Shaping a minibinder against molybdenum cofactor cytidylyltransferase

The starting design is a 75-residue minibinder that lays a helix and a strand against molybdenum cofactor cytidylyltransferase from the Rhizobium/Agrobacterium group. All structures and outcomes here come from computation, with no affinity measured.

Target sequence: MKTIGGLLLAAGRSSRMPEGCHKPLAEFNGVPLVRRSAETMLRSDLRSVTVVTGHRSPEIQMALNGLPVFTTYNKNFAEGMGTSLACGFRHPSLASCDGVLVMLADMPEITEAHIAELLSAFRSGQDALVRGADGEKPGHPVIVPSAICSQMKKLDGDHGGKEALQRREVPVTMINIGKAALKDIDTVQDLLAAGGELCSRGE

Starting binder: QEELEELLEKFYELLELYPGTIVSVTISPGSEEFLYFWSILDEIAESYPDFDFFAYREPQDDGTVRVYVMPEPIQ

Predicted starting complex, target first:
């Protein structure tokens, strides 16, 4: 059976949120979003869960307390998502996996069932890249096959994974999981609409 | 407070004498030491840009957390 490692990106800034607010730390029923995302991945059939930290890393680590996860700090977190992907793909727990499921910490509507659909599609396919979609609109999560993981390690902030993947003509399977594939938290309105609580200065 | 300085000494020892060796500490969750530990580790990672610092947390029966750190040269 193909083995798939989990990678949760939680390193980026929350530049469009109010000052002092950090999206992965916003709470949903008393649970920080990053923790919710990590717990969903831990309940899924993933070999491991690795979280890439960056901005406000010690607080992210506290939010993950008690969870059996790996973490790695992206010291270049201010330079774009490509650096976080590269940082995460260097983690040795992913080196022997047939694929890596990449999840963003700011997408609260992704469920275990959604992840299971992507895992099933990847395991039944020919090691194509598998991604969540809302109909024809591609989104997240994304399962990256091992054949292109070396390219992911080379990403930087100036050259995103999108460009590298497009140039390789990687086969892509889209799995319709609805709006959850596209729905992220980017503003206070997004947070409230998803059922979250406004961040406070002391959060 | 003495625990925090002991942690700092372990990190310097980790990098100078035992690169690639896994070092662990046990910390109370939600403590000042927990936040300080991660703050120091991040500062060390920024000071040693040729290394990744991979961490794993293992919950303990008494409610503390054992944190393992493995420094690894970036290839």
């Amino acid at each position: 059976m193909k083995t798939i490692g989990g990678l949760l990106l939680a390193a980026g800034r929350s530049s469009r949120m109010p000052e002092g607010c950090h999206k992965p730390l916003a709470e949903f029923n008393g649970v920080p979003l990053v923790r919710r995302s990590a717990e969903t991945m831990l309940r899924s059939d993933l070999r491991s869960v690795t979280v890439v930290t960056g901005h406000r890393s010690p607080e992210i680590q506290m939010a993950l307390n008690g969870l059996p996860v790996f973490t790695t700090y992206n010291k270049n977190f201010a330079e774009g998502m490509g650096t976080s992907l590269a940082c995460g793909f260097r983690h040795p727990s992913l080196a022997s996996c047939d694929g890596v499921l990449v999840m963003l910490a700011d997408m609260p509507e992704i469920t275990e069932a959604h992840i299971a659909e992507l895992l099933s599609a990847f395991r039944s396919g020919q090691d194509a890249l598998v991604r969540g979609a809302d109909g024809e609109k591609p989104g997240h999560p994304v399962i990256v096959p091992s054949a292109i993981c070396s390219q992911m390690k080379k990403l930087d902030g100036d050259h995103g994974g999108k460009e590298a993947l497009q140039r390789r003509e990687v086969p892509v399977t889209m799995i319709n999981i609805g709006k959850a594939a596209l729905k992220d938290i980017d503003t206070v309105q997004d947070l409230l609409a998803a059922g979250g609580e406004l961040c406070s200065r002391g959060e | 407070q003495e625990e925090l300085e002991e942690l700092l000494e372990k990190f310097y020892e980790l990098l100078e004498l035992y690169p690639g060796t896994i070092v662990s500490v046990t910390i109370s969750p939600g403590s000042e030491e927990f936040l300080y530990f991660w703050s120091i580790l991040d500062e060390i990672a920024e000071s040693y840009p040729d290394f990744d610092f991979f961490a794993y947390r293992e919950p303990q029966d008494d409610g503390t957390v054992r944190v393992y750190v493995m420094p690894e040269p970036i290839q």

The binder's second helix runs from Phe34, Leu35 and Trp38, which cover the target's Pro58, Gln61 and Met62, to Asp42, Ala45 and Glu46, which meet the target's Tyr73. Its second strand pairs with the target's backbone at Val69 and Thr71. Each mutant below is built on the best design so far, called the template, and compared with it.

What does Ser39Ile do in the binder's second helix? Predicted affinity rises. Serine only grazes the target's Pro58, whereas isoleucine packs against it. A proline ring offers a nonpolar surface, so the larger hydrocarbon side chain probably suits it better. Although the binder's Phe34 loses contact with the target's Gln61, this mutant becomes the template.

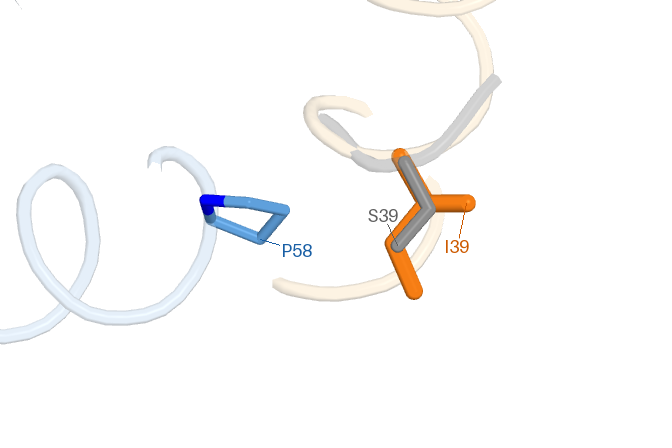
Ser39Ile beside the target's Pro58, with the old side chain in gray, the new one in orange and the target in blue. Throughout, dashed lines are the polar contacts of just the one model drawn; only those that persist from model to model count as bonds in the text.

How does Arg57Ser fare in the second strand? Predicted binding is weaker. Arginine hydrogen-bonds to the side chain and backbone of the target's Gln61, rests on Leu64 and pairs its backbone with Val69. Serine gives these up and bonds to the target's Thr71 instead. The binder shifts, and its Asp42 lets go of the target's Ser57 and Tyr73. Arginine's long reach seems to help fix the binder's position, and it stays.

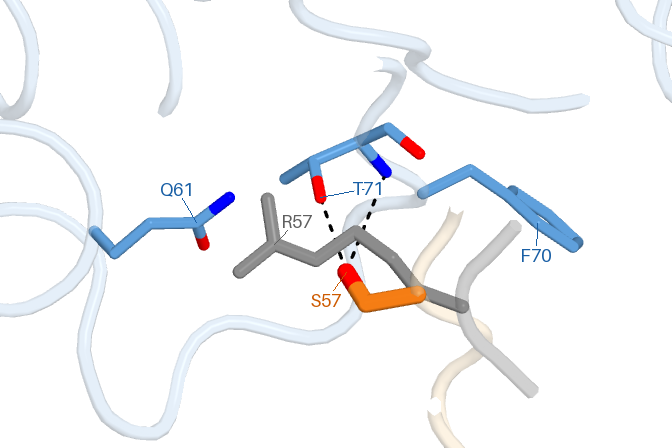
Arg57Ser with the target's Gln61, Phe70 and Thr71, the old binder overlaid on the new pose.

What follows from Pro49Lys, in the loop between that helix and strand? The modelled interface deteriorates sharply. Either residue merely brushes the target's Lys75, but elsewhere the binder's Asp42 loses its hydrogen bond to the target's Ser57, and its Asp52 loses a salt bridge to Arg90. Proline restricts the backbone, so it may be holding the loop in a shape that positions both neighbors.

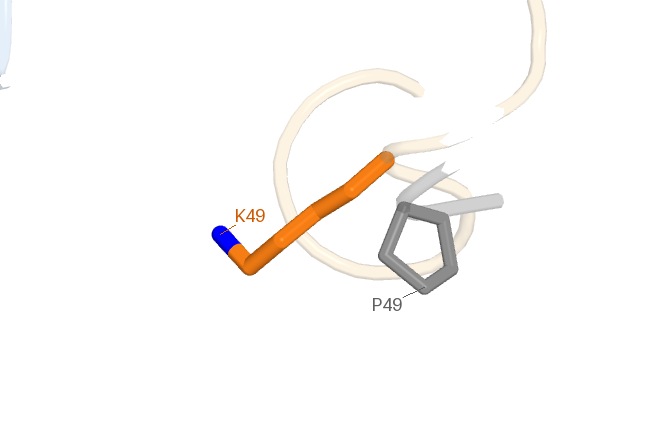
Pro49Lys, with the old binder overlaid on the new pose and no target residue near enough to show.

What happens when Ser31Ala is paired with Ile39Leu? The mutant is inferior by the score. Loop position 31 hardly reaches the target's Met62 before or after, and leucine packs on Pro58 as isoleucine does. The contacts do not explain the decline, and neither mutation can be singled out. The template keeps Ser31 and Ile39.

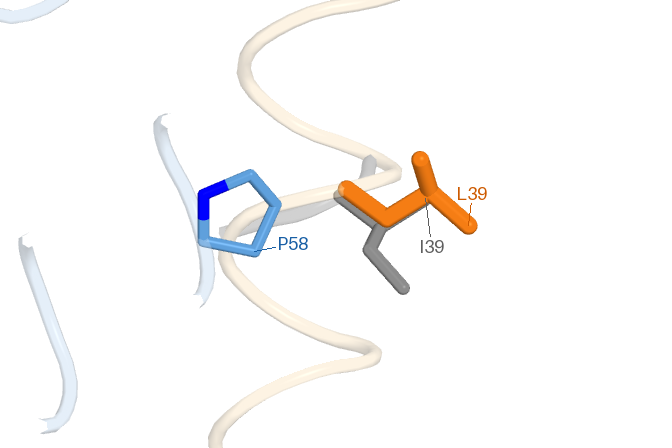
Ile39Leu next to the target's Pro58.

How does the loop take Pro49Phe? Predicted affinity falls steeply. The mutant has no reliable placement on the target, so its contacts cannot be read. Both a charged and an aromatic replacement do badly here, which suggests that proline's backbone shape matters more than its faint touch on the target's Lys75.

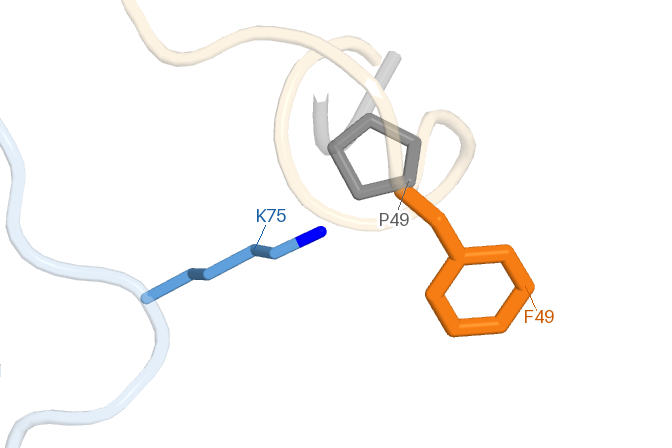
Pro49Phe with the target's Lys75.

What comes of Phe54Met together with Met70Arg? Predicted binding is weaker. In the binder's second strand, Phe54 lies against the target's Thr72, Arg90, His91 and Pro92, while methionine keeps only His91 and Pro92. In the third strand, Met70 skims the target's Pro92 and arginine finds no lasting contact. A broad ring probably fills this patch better than a flexible chain, though the two mutations share the result.

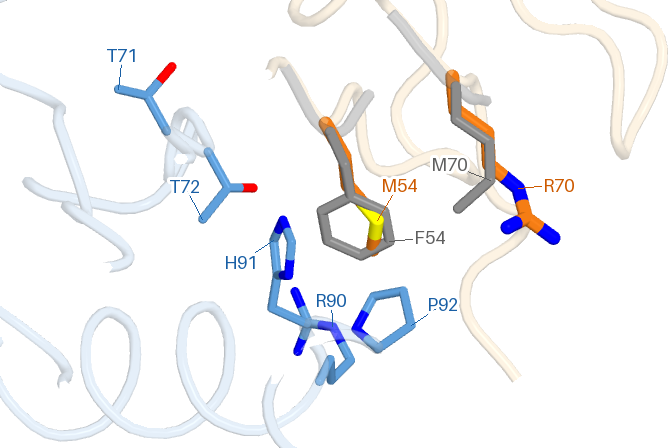
Phe54Met and Met70Arg with the target's Thr71, Thr72, Arg90, His91 and Pro92.

What is the effect of Ala45Gly with Arg57Ser? The modelled interface deteriorates greatly. Glycine removes the methyl group that rests on the target's Tyr73, while serine again trades Gln61 for Thr71 and the binder moves. The drop exceeds that of Arg57Ser alone on this template, so glycine appears to add a cost, perhaps through lost packing or a floppier helix.

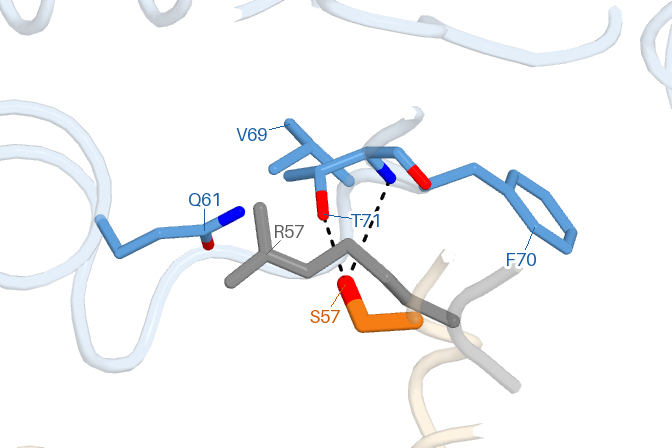
Arg57Ser with the target's Gln61, Val69, Phe70 and Thr71, the old binder superimposed on the new pose.

Where do Pro29Ser and Glu46His lead? The modelled interface improves. Loop residue Pro29 scarcely meets the target's Asn65, but serine hydrogen-bonds to it, as does the backbone of the neighboring Gly30. In the helix, histidine retains glutamate's hydrogen bond and packing with the target's Tyr73 and also leans on Lys75. The binder's Pro59 settles against the target's Gly66 and Leu67 as well. A hydroxyl suits an amide, and a ring offers more packing surface, so either mutation could be responsible. Both join Ile39 in the template.

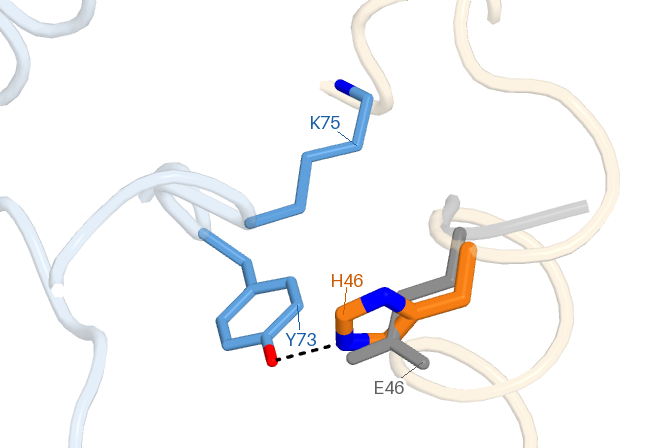
Glu46His with the target's Tyr73 and Lys75.

What do Phe53Tyr and Arg57Ser do to this template? Predicted affinity falls a long way. Strand residue Phe53 only brushes the target's Thr71 and Thr72, whereas tyrosine packs on Tyr73 and Lys75. That contact comes in a shifted pose, with serine bonded to Thr71 and the hold on Gln61 gone from position 57. The binder's Asp42 and His46 also lose their hydrogen bonds to the target's Ser57 and Tyr73, respectively.

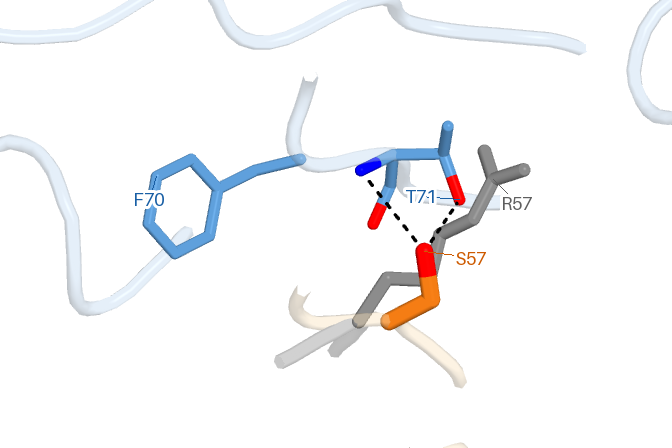
Arg57Ser with the target's Phe70 and Thr71, the old binder laid over the new pose.

And if Phe53Tyr is combined with Pro49Lys? The mutant is far inferior by the score. Both original residues touch the target only lightly, yet no trustworthy pose emerges without them. Pro49Lys was costly alone on the earlier template and may account for this, leaving the tyrosine's own effect unknown.

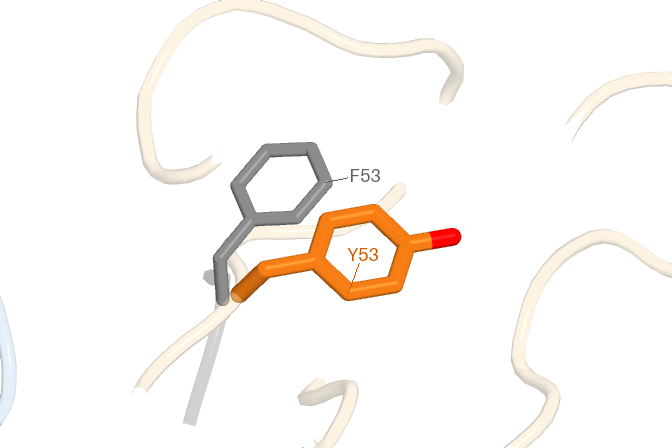
Phe53Tyr, with no target residue close enough to draw.

How do Ala55Ile and Thr64Arg fare together? Predicted binding is much weaker. Position 64, in the binder's third strand, makes no stable target contact with either side chain. Position 55 keeps its backbone hydrogen bond to the target's Thr71, but the binder's Gly30 loses Asn65 and its Asp42 loses Ser57 and Tyr73. Isoleucine's bulk may nudge the binder out of place, though this pair alone cannot show that.

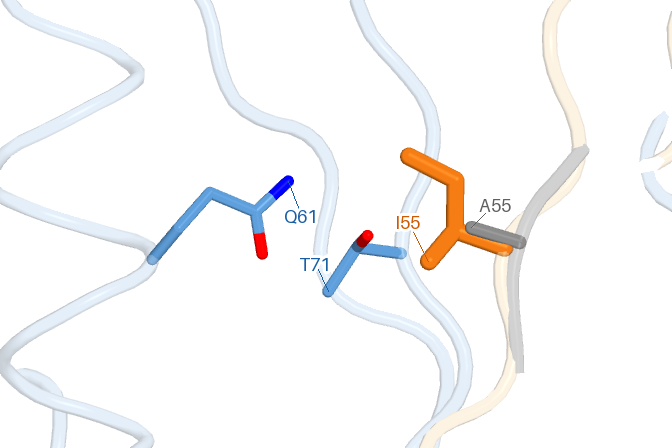
Ala55Ile with the target's Gln61 and Thr71.

What results from Phe34Tyr alongside Arg57Ser? Predicted affinity drops heavily. Tyrosine keeps the helix's packing on the target's Met62 and adds packing and a hydrogen bond with Gln61. Serine, however, turns to Thr71, the pose moves, and the binder's Asp42 parts from the target's Ser57. Reaching Gln61 from the helix does not appear to replace the arginine.

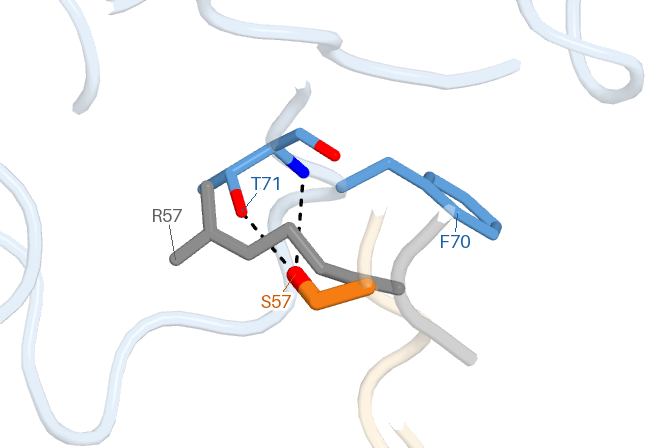
Arg57Ser with the target's Phe70 and Thr71, the old binder aligned to the new pose.

What does Arg57Ser do by itself on the present template? The modelled interface deteriorates markedly. Serine bonds to the target's Thr71 and, through its backbone, to His91, abandoning Gln61, Leu64 and Val69. The binder's Asp42 again loses the target's Ser57 and Tyr73, and His46 comes off Lys75. This mutation is thus enough for a large loss, so its pairings with Tyr53 and Tyr34 say little about those tyrosines.

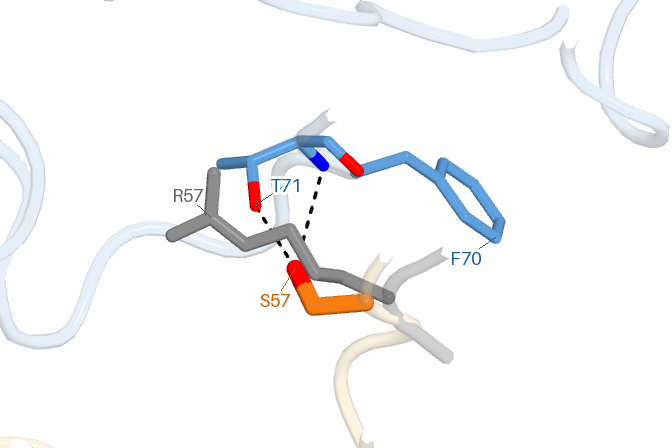
Arg57Ser with the target's Phe70 and Thr71, the old binder placed onto the new pose.

What about Leu15Ala, in the binder's first helix? Predicted binding is far weaker. Neither side chain stays in touch with the target, but the binder's Phe54 slips off the target's Arg90 and its Pro59 off Leu67. Direct contacts offer no explanation, although leucine may support the fold behind the binding surface.

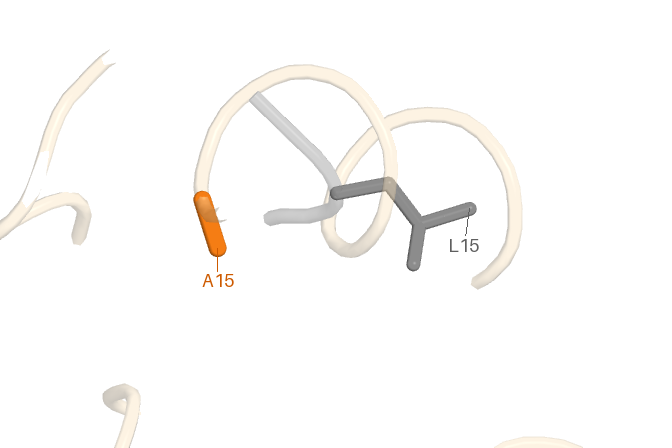
Leu15Ala, with no target residue within drawing range.

How does the second helix respond to Phe34Gln with Asp42Val? Predicted affinity falls drastically. Phe34 had packed on the target's Met62, and Asp42 had hydrogen-bonded to Ser57 and rested on Tyr73. The mutant yields no dependable pose. Glutamine puts a polar group where a nonpolar contact was, and valine's side chain cannot hydrogen-bond, so either could be at fault.

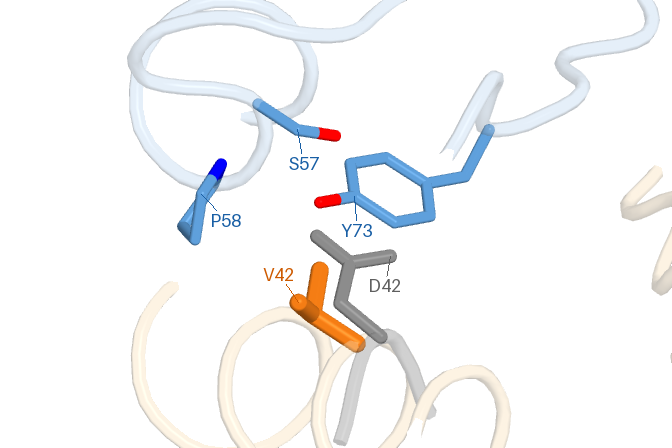
Asp42Val with the target's Ser57, Pro58 and Tyr73.

What does Ala55Asn bring to the second strand? It is inferior by the score. Asparagine keeps the backbone pairing with the target's Thr71 and adds hydrogen bonds and packing to that residue, while the binder's Arg57 moves from the target's Leu64 to Leu67. The new bonds may not repay the cost of fitting a larger side chain here.

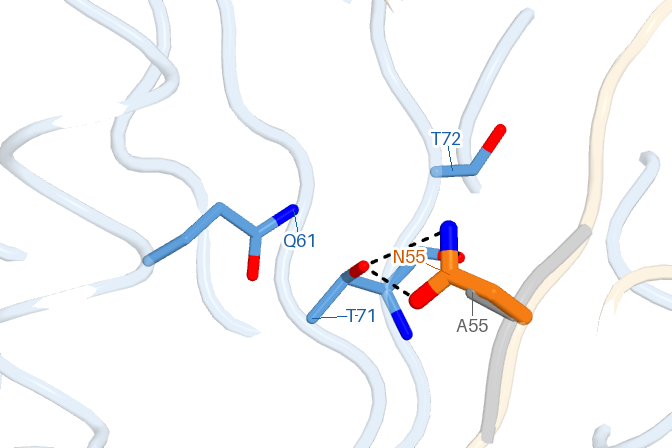
Ala55Asn with the target's Gln61, Thr71 and Thr72.

What happens with Pro49Lys and Arg57Ser in one mutant? The modelled interface deteriorates severely. Lysine, like proline, hardly meets the target's Lys75, and serine exchanges Gln61, Leu64 and Val69 for Thr71. The binder shifts, with Asp42 bonding to the target's Tyr73 instead of Ser57 and His46 losing its bond to Tyr73. Each mutation has done poorly alone, and neither rescues the other.

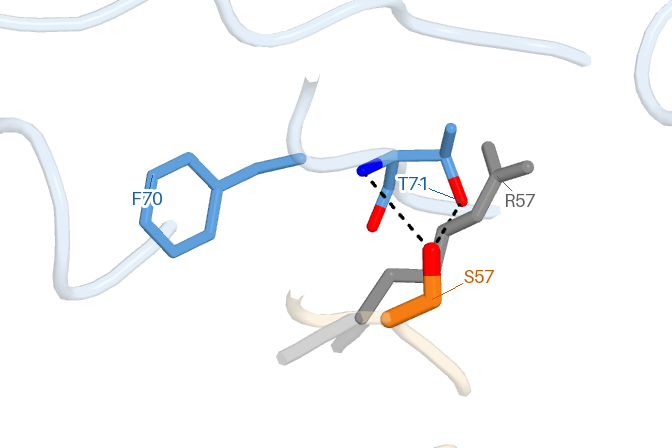
Arg57Ser with the target's Phe70 and Thr71, the old binder overlaid on the new pose.

What does Ala55Ile do on its own? Predicted binding is much weaker. The backbone bond to the target's Thr71 survives, but the binder's Gly30, Leu35 and Asp42 lose their contacts with the target's Asn65, Pro58 and Ser57, respectively. A large loss therefore does not require Thr64Arg. Since polar asparagine and nonpolar isoleucine both trail alanine, limited room is the likely reason.

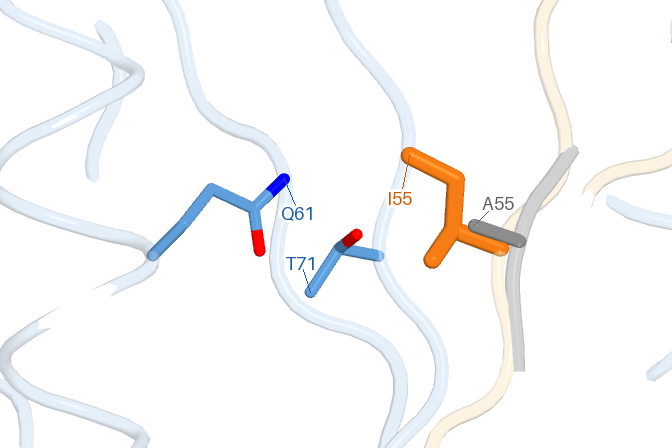
Ala55Ile beside the target's Gln61 and Thr71.

The best design overall carries Pro29Ser, Ser39Ile and Glu46His. It is far superior to the start by the score, and its interface is predicted with confidence.

Final binder: QEELEELLEKFYELLELYPGTIVSVTISSGSEEFLYFWIILDEIAHSYPDFDFFAYREPQDDGTVRVYVMPEPIQ

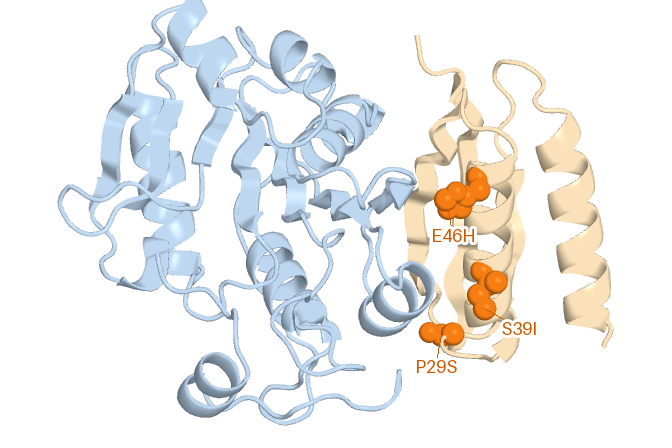
The whole final complex, with the target pale blue, the binder pale orange and the side chains changed from the start as orange spheres.

The predictions favor a binder that pairs a strand with the target's Val69 and Thr71 and lays a helix across Pro58, Met62 and Tyr73. On the strand, they favor a long arginine at 57 to reach the target's Gln61, a small alanine at 55, an aromatic ring at 54 against His91 and Pro92, and an acid at 52 facing Arg90. On the helix, they favor nonpolar side chains at 34, 35, 38 and 39, with Ala45 on the target's Tyr73 and Asp42 bonded to its Ser57, a bond missing from many lower-ranked mutants. Ser29 toward the target's Asn65 and His46 against Tyr73 and Lys75 are favored as a pair.

The same predictions argue against serine at binder position 57, extra bulk at 55, and replacing Pro49 or trimming Leu15, despite their slight or absent target contact. New hydrogen bonds are not expected to help when they come at the expense of the existing fit.